# Side-chain swaps in a minibinder against liver fatty acid-binding protein

An arginine on one of the target's strands stood out as a charged residue beside the methionines and phenylalanines of the binding site. The target was liver fatty acid-binding protein from a jawed vertebrate, and the binder was a 76-residue miniprotein that met it with two helices.

Target sequence: MNFSGKYQLQSQENFEPFMKAVGVPEDFIQKGKDLKGTTEIVQNGKHFKITVSSGTKVTKNEFTLGQECEIETMSGEKVKAVIDMEGNNKLVTTLKNIKSVTEISGDTLTNTMTLGDIVFKRISKRI

Starting binder sequence: QSPVELLLADFRRMFLRSLRKYERRLARARARYGGAELEAVAADLEEDFLQEWEVITQQSPLRLPAIAARELRKQQ

All structures and outcomes described here were computed, and none was measured at the bench. Each design was compared with the template, the best sequence up to that point, beginning with the starting binder.

## F11Y/F15Y

In the binder's first helix, Phe11 lay against target Phe18 and Val22, and Phe15 against target Val24, Pro25 and Phe28. The prediction for F11Y/F15Y put its effect on binding at about nil, and the template was kept. Tyr11 held the same partners, while Tyr15 shifted to target Met19, Val22 and Val24. Retaining both rings probably preserved the hydrophobic packing.

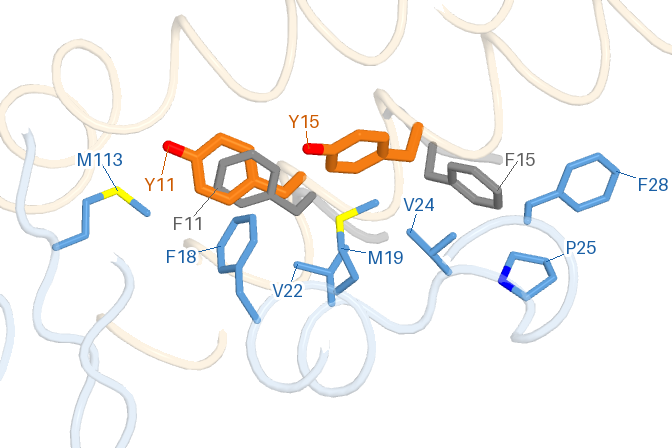
F11Y/F15Y near target Phe18, Met19, Val22, Val24 and Phe28, with old side chains in gray, new ones in orange and target residues in blue. Here and below, any dashes link polar atoms that lie close in one sampled model; the discussion ignores those that don't recur across predictions.

## E46P/L64V

In the binder's second helix, Glu46 formed a salt bridge with target Lys31, and Leu64 touched target Met113. What E46P/L64V produced was much weaker predicted binding, and the pair was dropped. Pro46 had no stable partner, whereas Val64 still reached Met113. Proline lacks a backbone amide hydrogen and valine favors helices less than leucine, so either may have disturbed the helix.

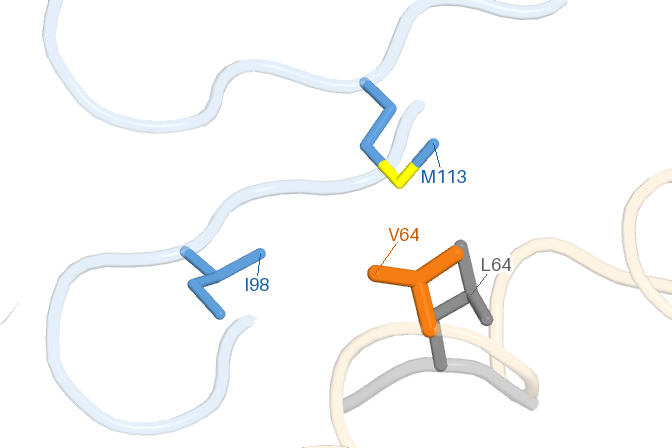
L64V beside target Ile98 and Met113.

## S60A

Ser60, in the binder's second helix, only grazed target Ile50 and Asn61. S60A was favorable for predicted binding and entered the template. Ala60 settled against target Met74 and Met113, as did binder Phe11, although binder Pro61 lost its backbone hydrogen bond to target Ser100. A methyl group likely suited these methionines better than an unpaired hydroxyl.

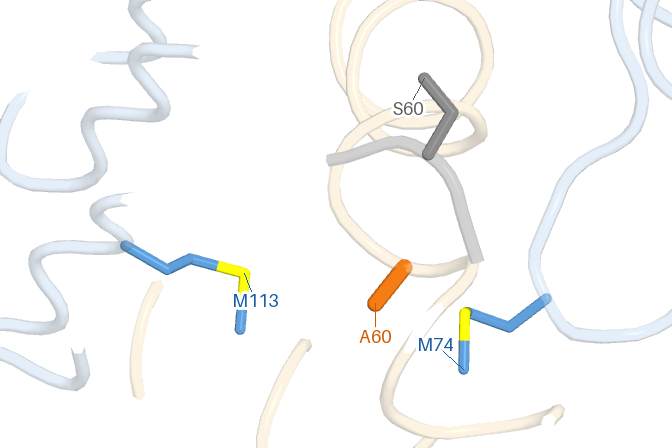
S60A with target Met74 and Met113, the old binder superimposed on the new pose.

## A66Y

Binder Ala66, further along that helix, rested on target Ile71, Thr73 and Val79. The computed effect of A66Y on binding was unfavorable, so alanine stayed. Tyr66 kept Val79 and hydrogen-bonded to target Glu77, but left Ile71 and Thr73, and binder Phe11 lost its methionine contacts. The ring may have been too bulky to sit where the methyl group had.

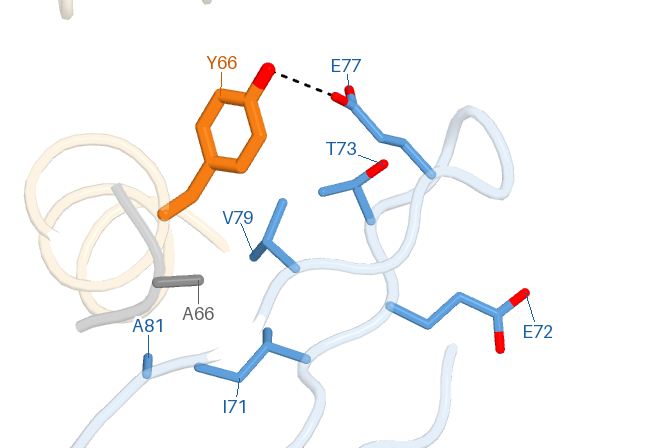
A66Y among target Ile71, Thr73, Glu77 and Val79.

## F11Y/E46F

Binder Phe11 now touched target Phe18, Val22, Met74 and Met113, while binder Glu46 paired with target Lys31. F11Y/E46F produced weaker modelled binding and was set aside. Tyr11 exchanged Met74 and Met113 for target Met19, and Phe46 met Lys31 without a salt bridge. Either loss could have contributed, although F11Y had been tolerated in an earlier pair, before Ala60 was present.

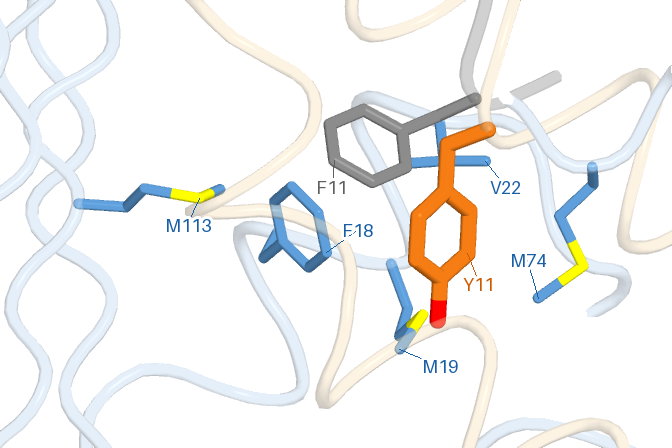
F11Y with target Phe18, Met19, Val22, Met74 and Met113.

## V4M/R63L

Val4, early in the binder's first helix, contacted target Asn97, Ile98 and Leu115. Arg63, in the second, hydrogen-bonded to target Asn61 and the Thr73 backbone and formed a salt bridge with target Glu72. V4M/R63L was unfavorable for predicted binding and was not retained. Met4 kept only Leu115, and Leu63 lay on target Ile71 and Thr73. Losing the arginine's polar network was a plausible cost, but the swaps were not separated.

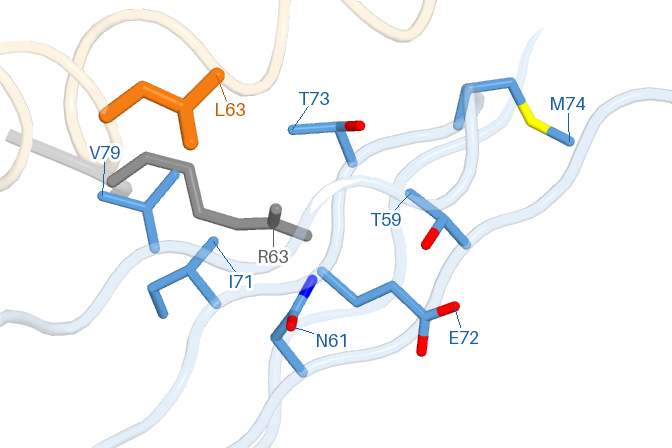
R63L near target Asn61, Ile71, Glu72 and Thr73.

## Q51E

Gln51, in the binder's second helix, leaned on target Ser54. The predicted effect of Q51E on binding was negligible, leaving the template unchanged. Glu51 made the same contact, presumably because the two side chains are so alike in shape.

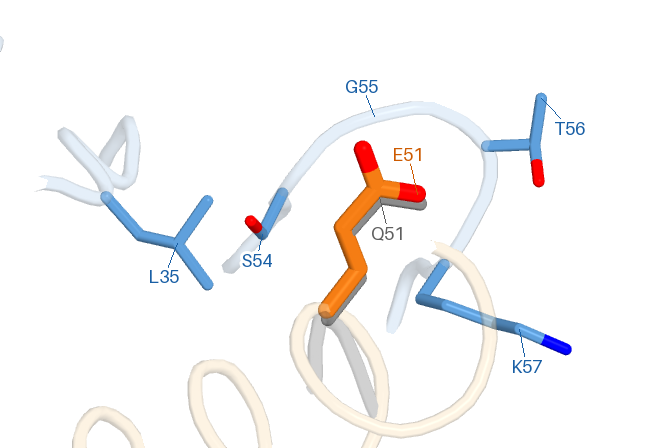
Q51E beside target Ser54, Gly55, Thr56 and Lys57.

## R12E/R70D

Binder Arg12 touched Val22 in a target helix, while binder Arg70 lay on target Val79 and formed a salt bridge with target Glu77. What R12E/R70D produced was far weaker computed binding, and both arginines stayed. Each new residue kept its valine contact, but Asp70 placed a negative charge beside Glu77. Turning attraction into repulsion was a likely cause, though the reversal at position 12 may have added to it.

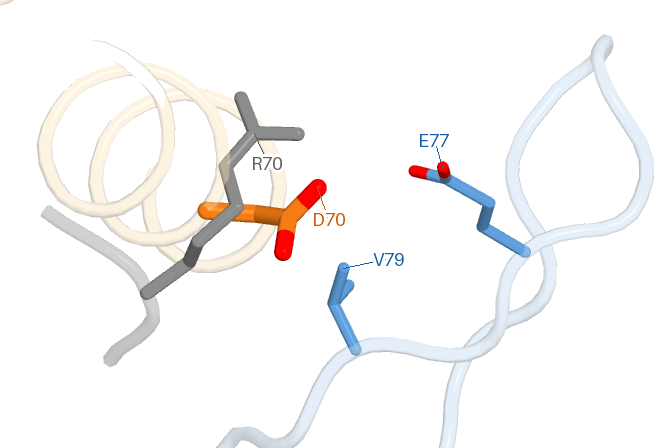
R70D with target Glu77 and Val79, the old binder overlaid on the new pose.

## P61Y/A68V

In the binder's second helix, Pro61 lightly brushed target Ser100, Thr102, Asn111 and Met113, and Ala68 touched target Leu95. P61Y/A68V was unfavorable for modelled binding and was discarded. Tyr61 spread across target Asn111, Thr112, Met113, Phe120 and Arg122, with a backbone hydrogen bond to Ser100, and Val68 kept Leu95. These richer contacts did not explain the decline; crowding or valine's poor fit to helices might have been responsible.

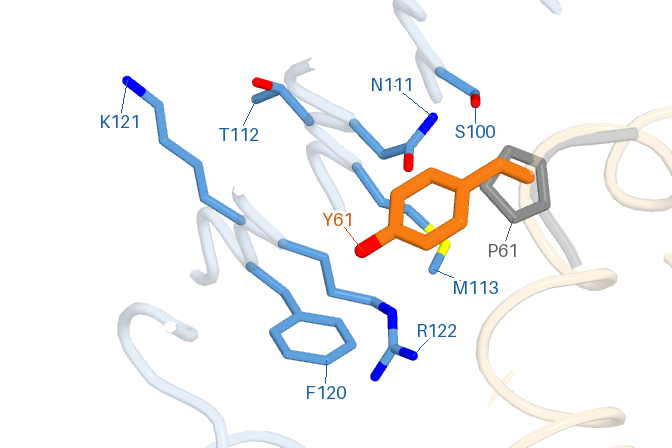
P61Y among target Ser100, Asn111, Met113, Phe120 and Arg122.

## L7F/P65A

Leu7, in the binder's first helix, met target Ile98 and Leu115, and Pro65, in the second, met target Ile83 and Thr93. The prediction for L7F/P65A gave its effect on binding as favorable, and both swaps joined S60A in the template. Phe7 lay against target Phe18 and Leu115, Ala65 kept Thr93, and binder Arg13 gained a salt bridge to target Glu77. Aromatic packing, a more regular helix or both could account for the gain.

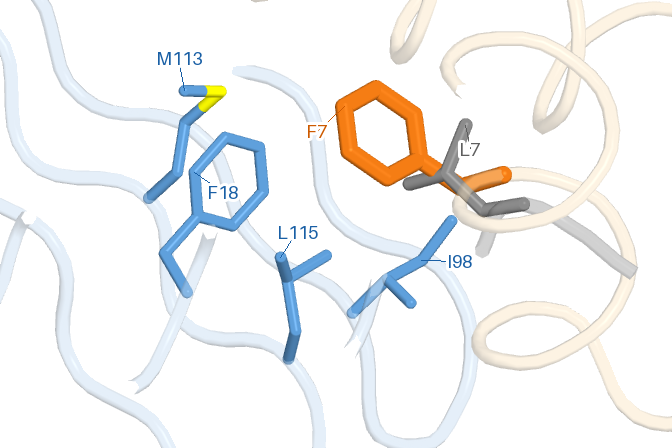
L7F with target Phe18, Ile98, Met113 and Leu115.

## R12A

Binder Arg12 rested on target Val22 and hydrogen-bonded to its backbone. R12A left predicted binding essentially unaltered and was not adopted. Ala12 scarcely reached Val22, suggesting that the arginine's contacts contributed little.

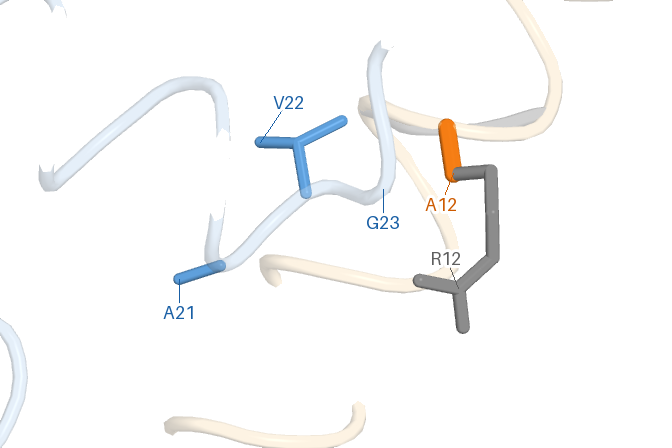
R12A beside target Ala21, Val22 and Gly23.

## E46Y/E71L

Binder Glu46 still paired with target Lys31, and binder Glu71, late in the second helix, touched target Leu95. E46Y/E71L was neutral for computed binding, and the template stood. Tyr46 turned to target Phe28, and Leu71 stayed on Leu95. The salt bridge thus seemed dispensable, at least where new packing could offset it.

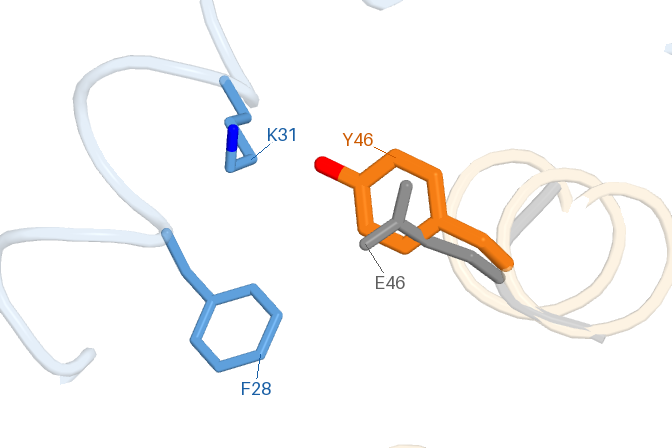
E46Y with target Phe28 and Lys31.

## A43E/Q51E

In the binder's second helix, Ala43 had no lasting target contact, and Gln51 lay along target Ser54, Gly55 and Lys57. The modelled effect of A43E/Q51E on binding was roughly null, and neither swap was kept. Glu43 remained unengaged, while Glu51 added hydrogen bonds to target Thr56. These may merely have replaced bonds to water.

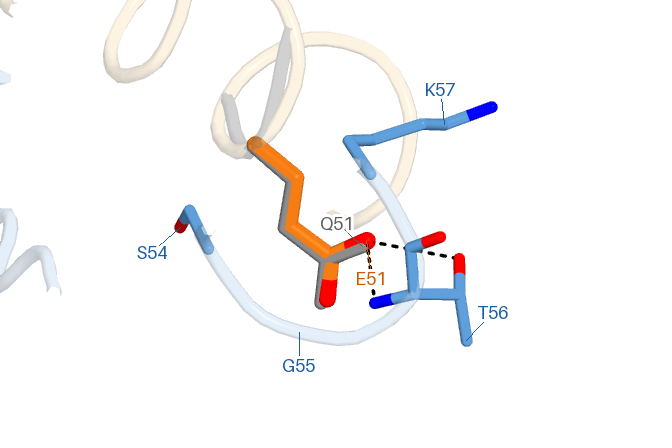
Q51E along target Ser54, Gly55, Thr56 and Lys57.

## F11L/P61L

Binder Phe11 nestled against target Phe18, Met19 and Val22, and binder Pro61 against target Met113. What F11L/P61L produced was much weaker predicted binding, and it was rejected. Leu11 lost Met19, Leu61 kept Met113, and the salt bridge from binder Arg13 to target Glu77 disappeared. Loss of the ring at position 11 or extra bulk at 61 may have been to blame, the latter consistent with the Tyr61 design.

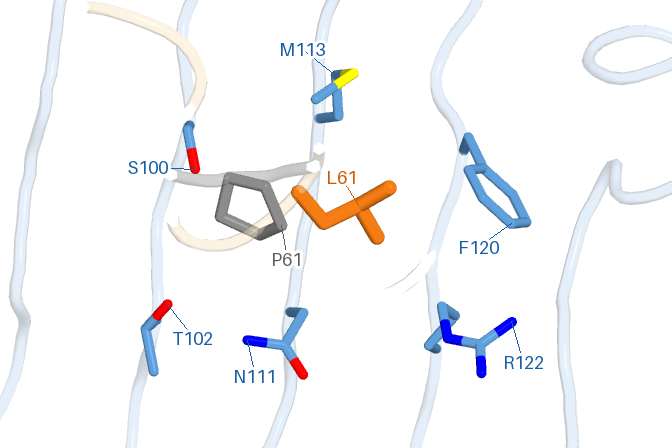
P61L near target Ser100, Thr102, Asn111 and Met113.

## W53L

Trp53, in the binder's second helix, spanned the target's Phe15, Met19, Val24, Phe28 and Gly32. W53L was neutral for predicted binding, and the template kept tryptophan. Leu53 retained only Met19, and the contacts did not explain why so much packing could be spared.

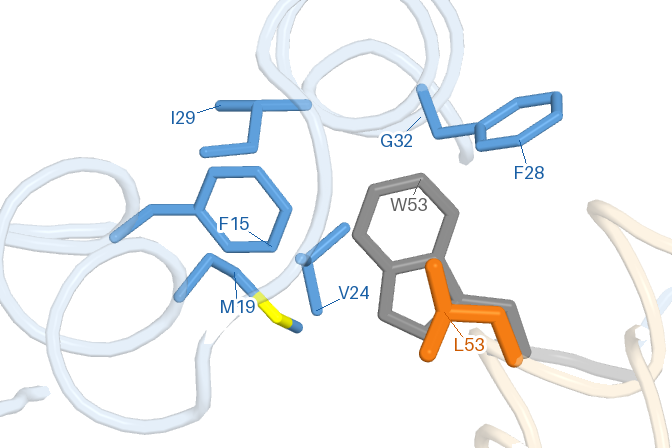
W53L among target Phe15, Met19, Val24, Phe28 and Gly32.

## Q59L

Binder Gln59, in the same helix, touched target Thr59 and hydrogen-bonded to the backbone of target Glu72. The computed effect of Q59L on binding was close to null, and glutamine stayed. Leu59 lay on target Val52 and Thr59, so nonpolar contact perhaps balanced the lost bond.

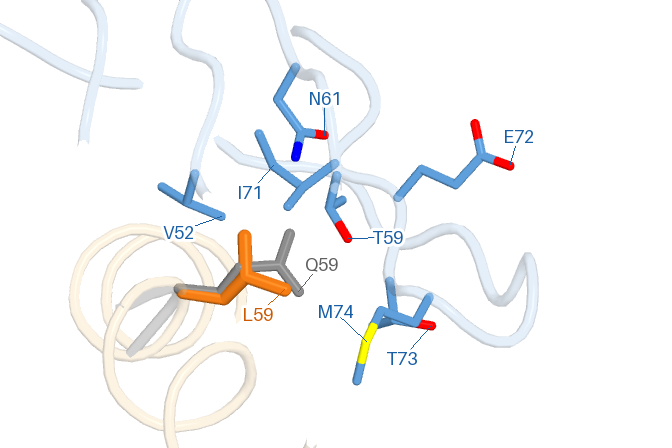
Q59L with target Val52, Thr59 and Glu72.

## S60A/L7F/P65A and what the predictions favored

The best design carried S60A/L7F/P65A. It ranked far above the start in predicted binding, and its interface was modelled with confidence.

Final binder sequence: QSPVELFLADFRRMFLRSLRKYERRLARARARYGGAELEAVAADLEEDFLQEWEVITQQAPLRLAAIAARELRKQQ

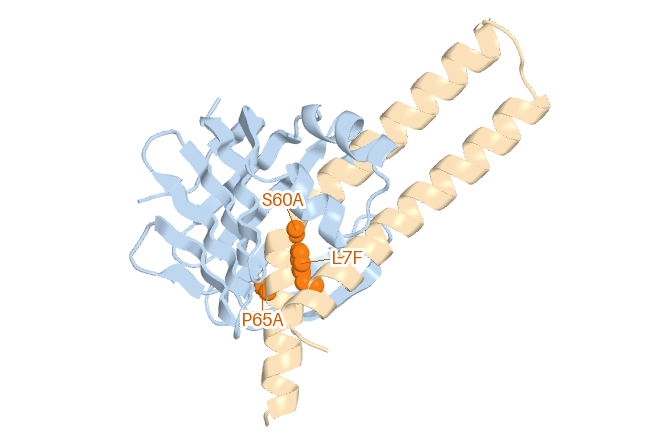
The whole final complex, with the target in pale blue, the binder in pale orange and the S60A/L7F/P65A side chains as orange spheres.

The predictions favored a binder with aromatic rings at positions 7 and 11, facing the target's helical patch around Phe18. Against the target's strands they favored small side chains: alanine at binder positions 60, 65 and 66, and the compact proline at 61. Only the preferences at 60 and 66 were isolated by single swaps. Paired swaps also supported keeping binder Val4 and Leu64 for hydrophobic packing, and Arg63 and Arg70 for the acidic surface around target Glu72 and Glu77.

The binder tolerated alanine at 12, tyrosine at 15 and 46, glutamate at 43 and 51, and leucine at 53, 59 and 71, without predicted gain. The predictions argued against tyrosine at 66 and, on paired evidence, against bulk at 61, a nonaromatic residue at 11, proline at 46 and acidic replacements for the arginines, particularly beside target Glu77.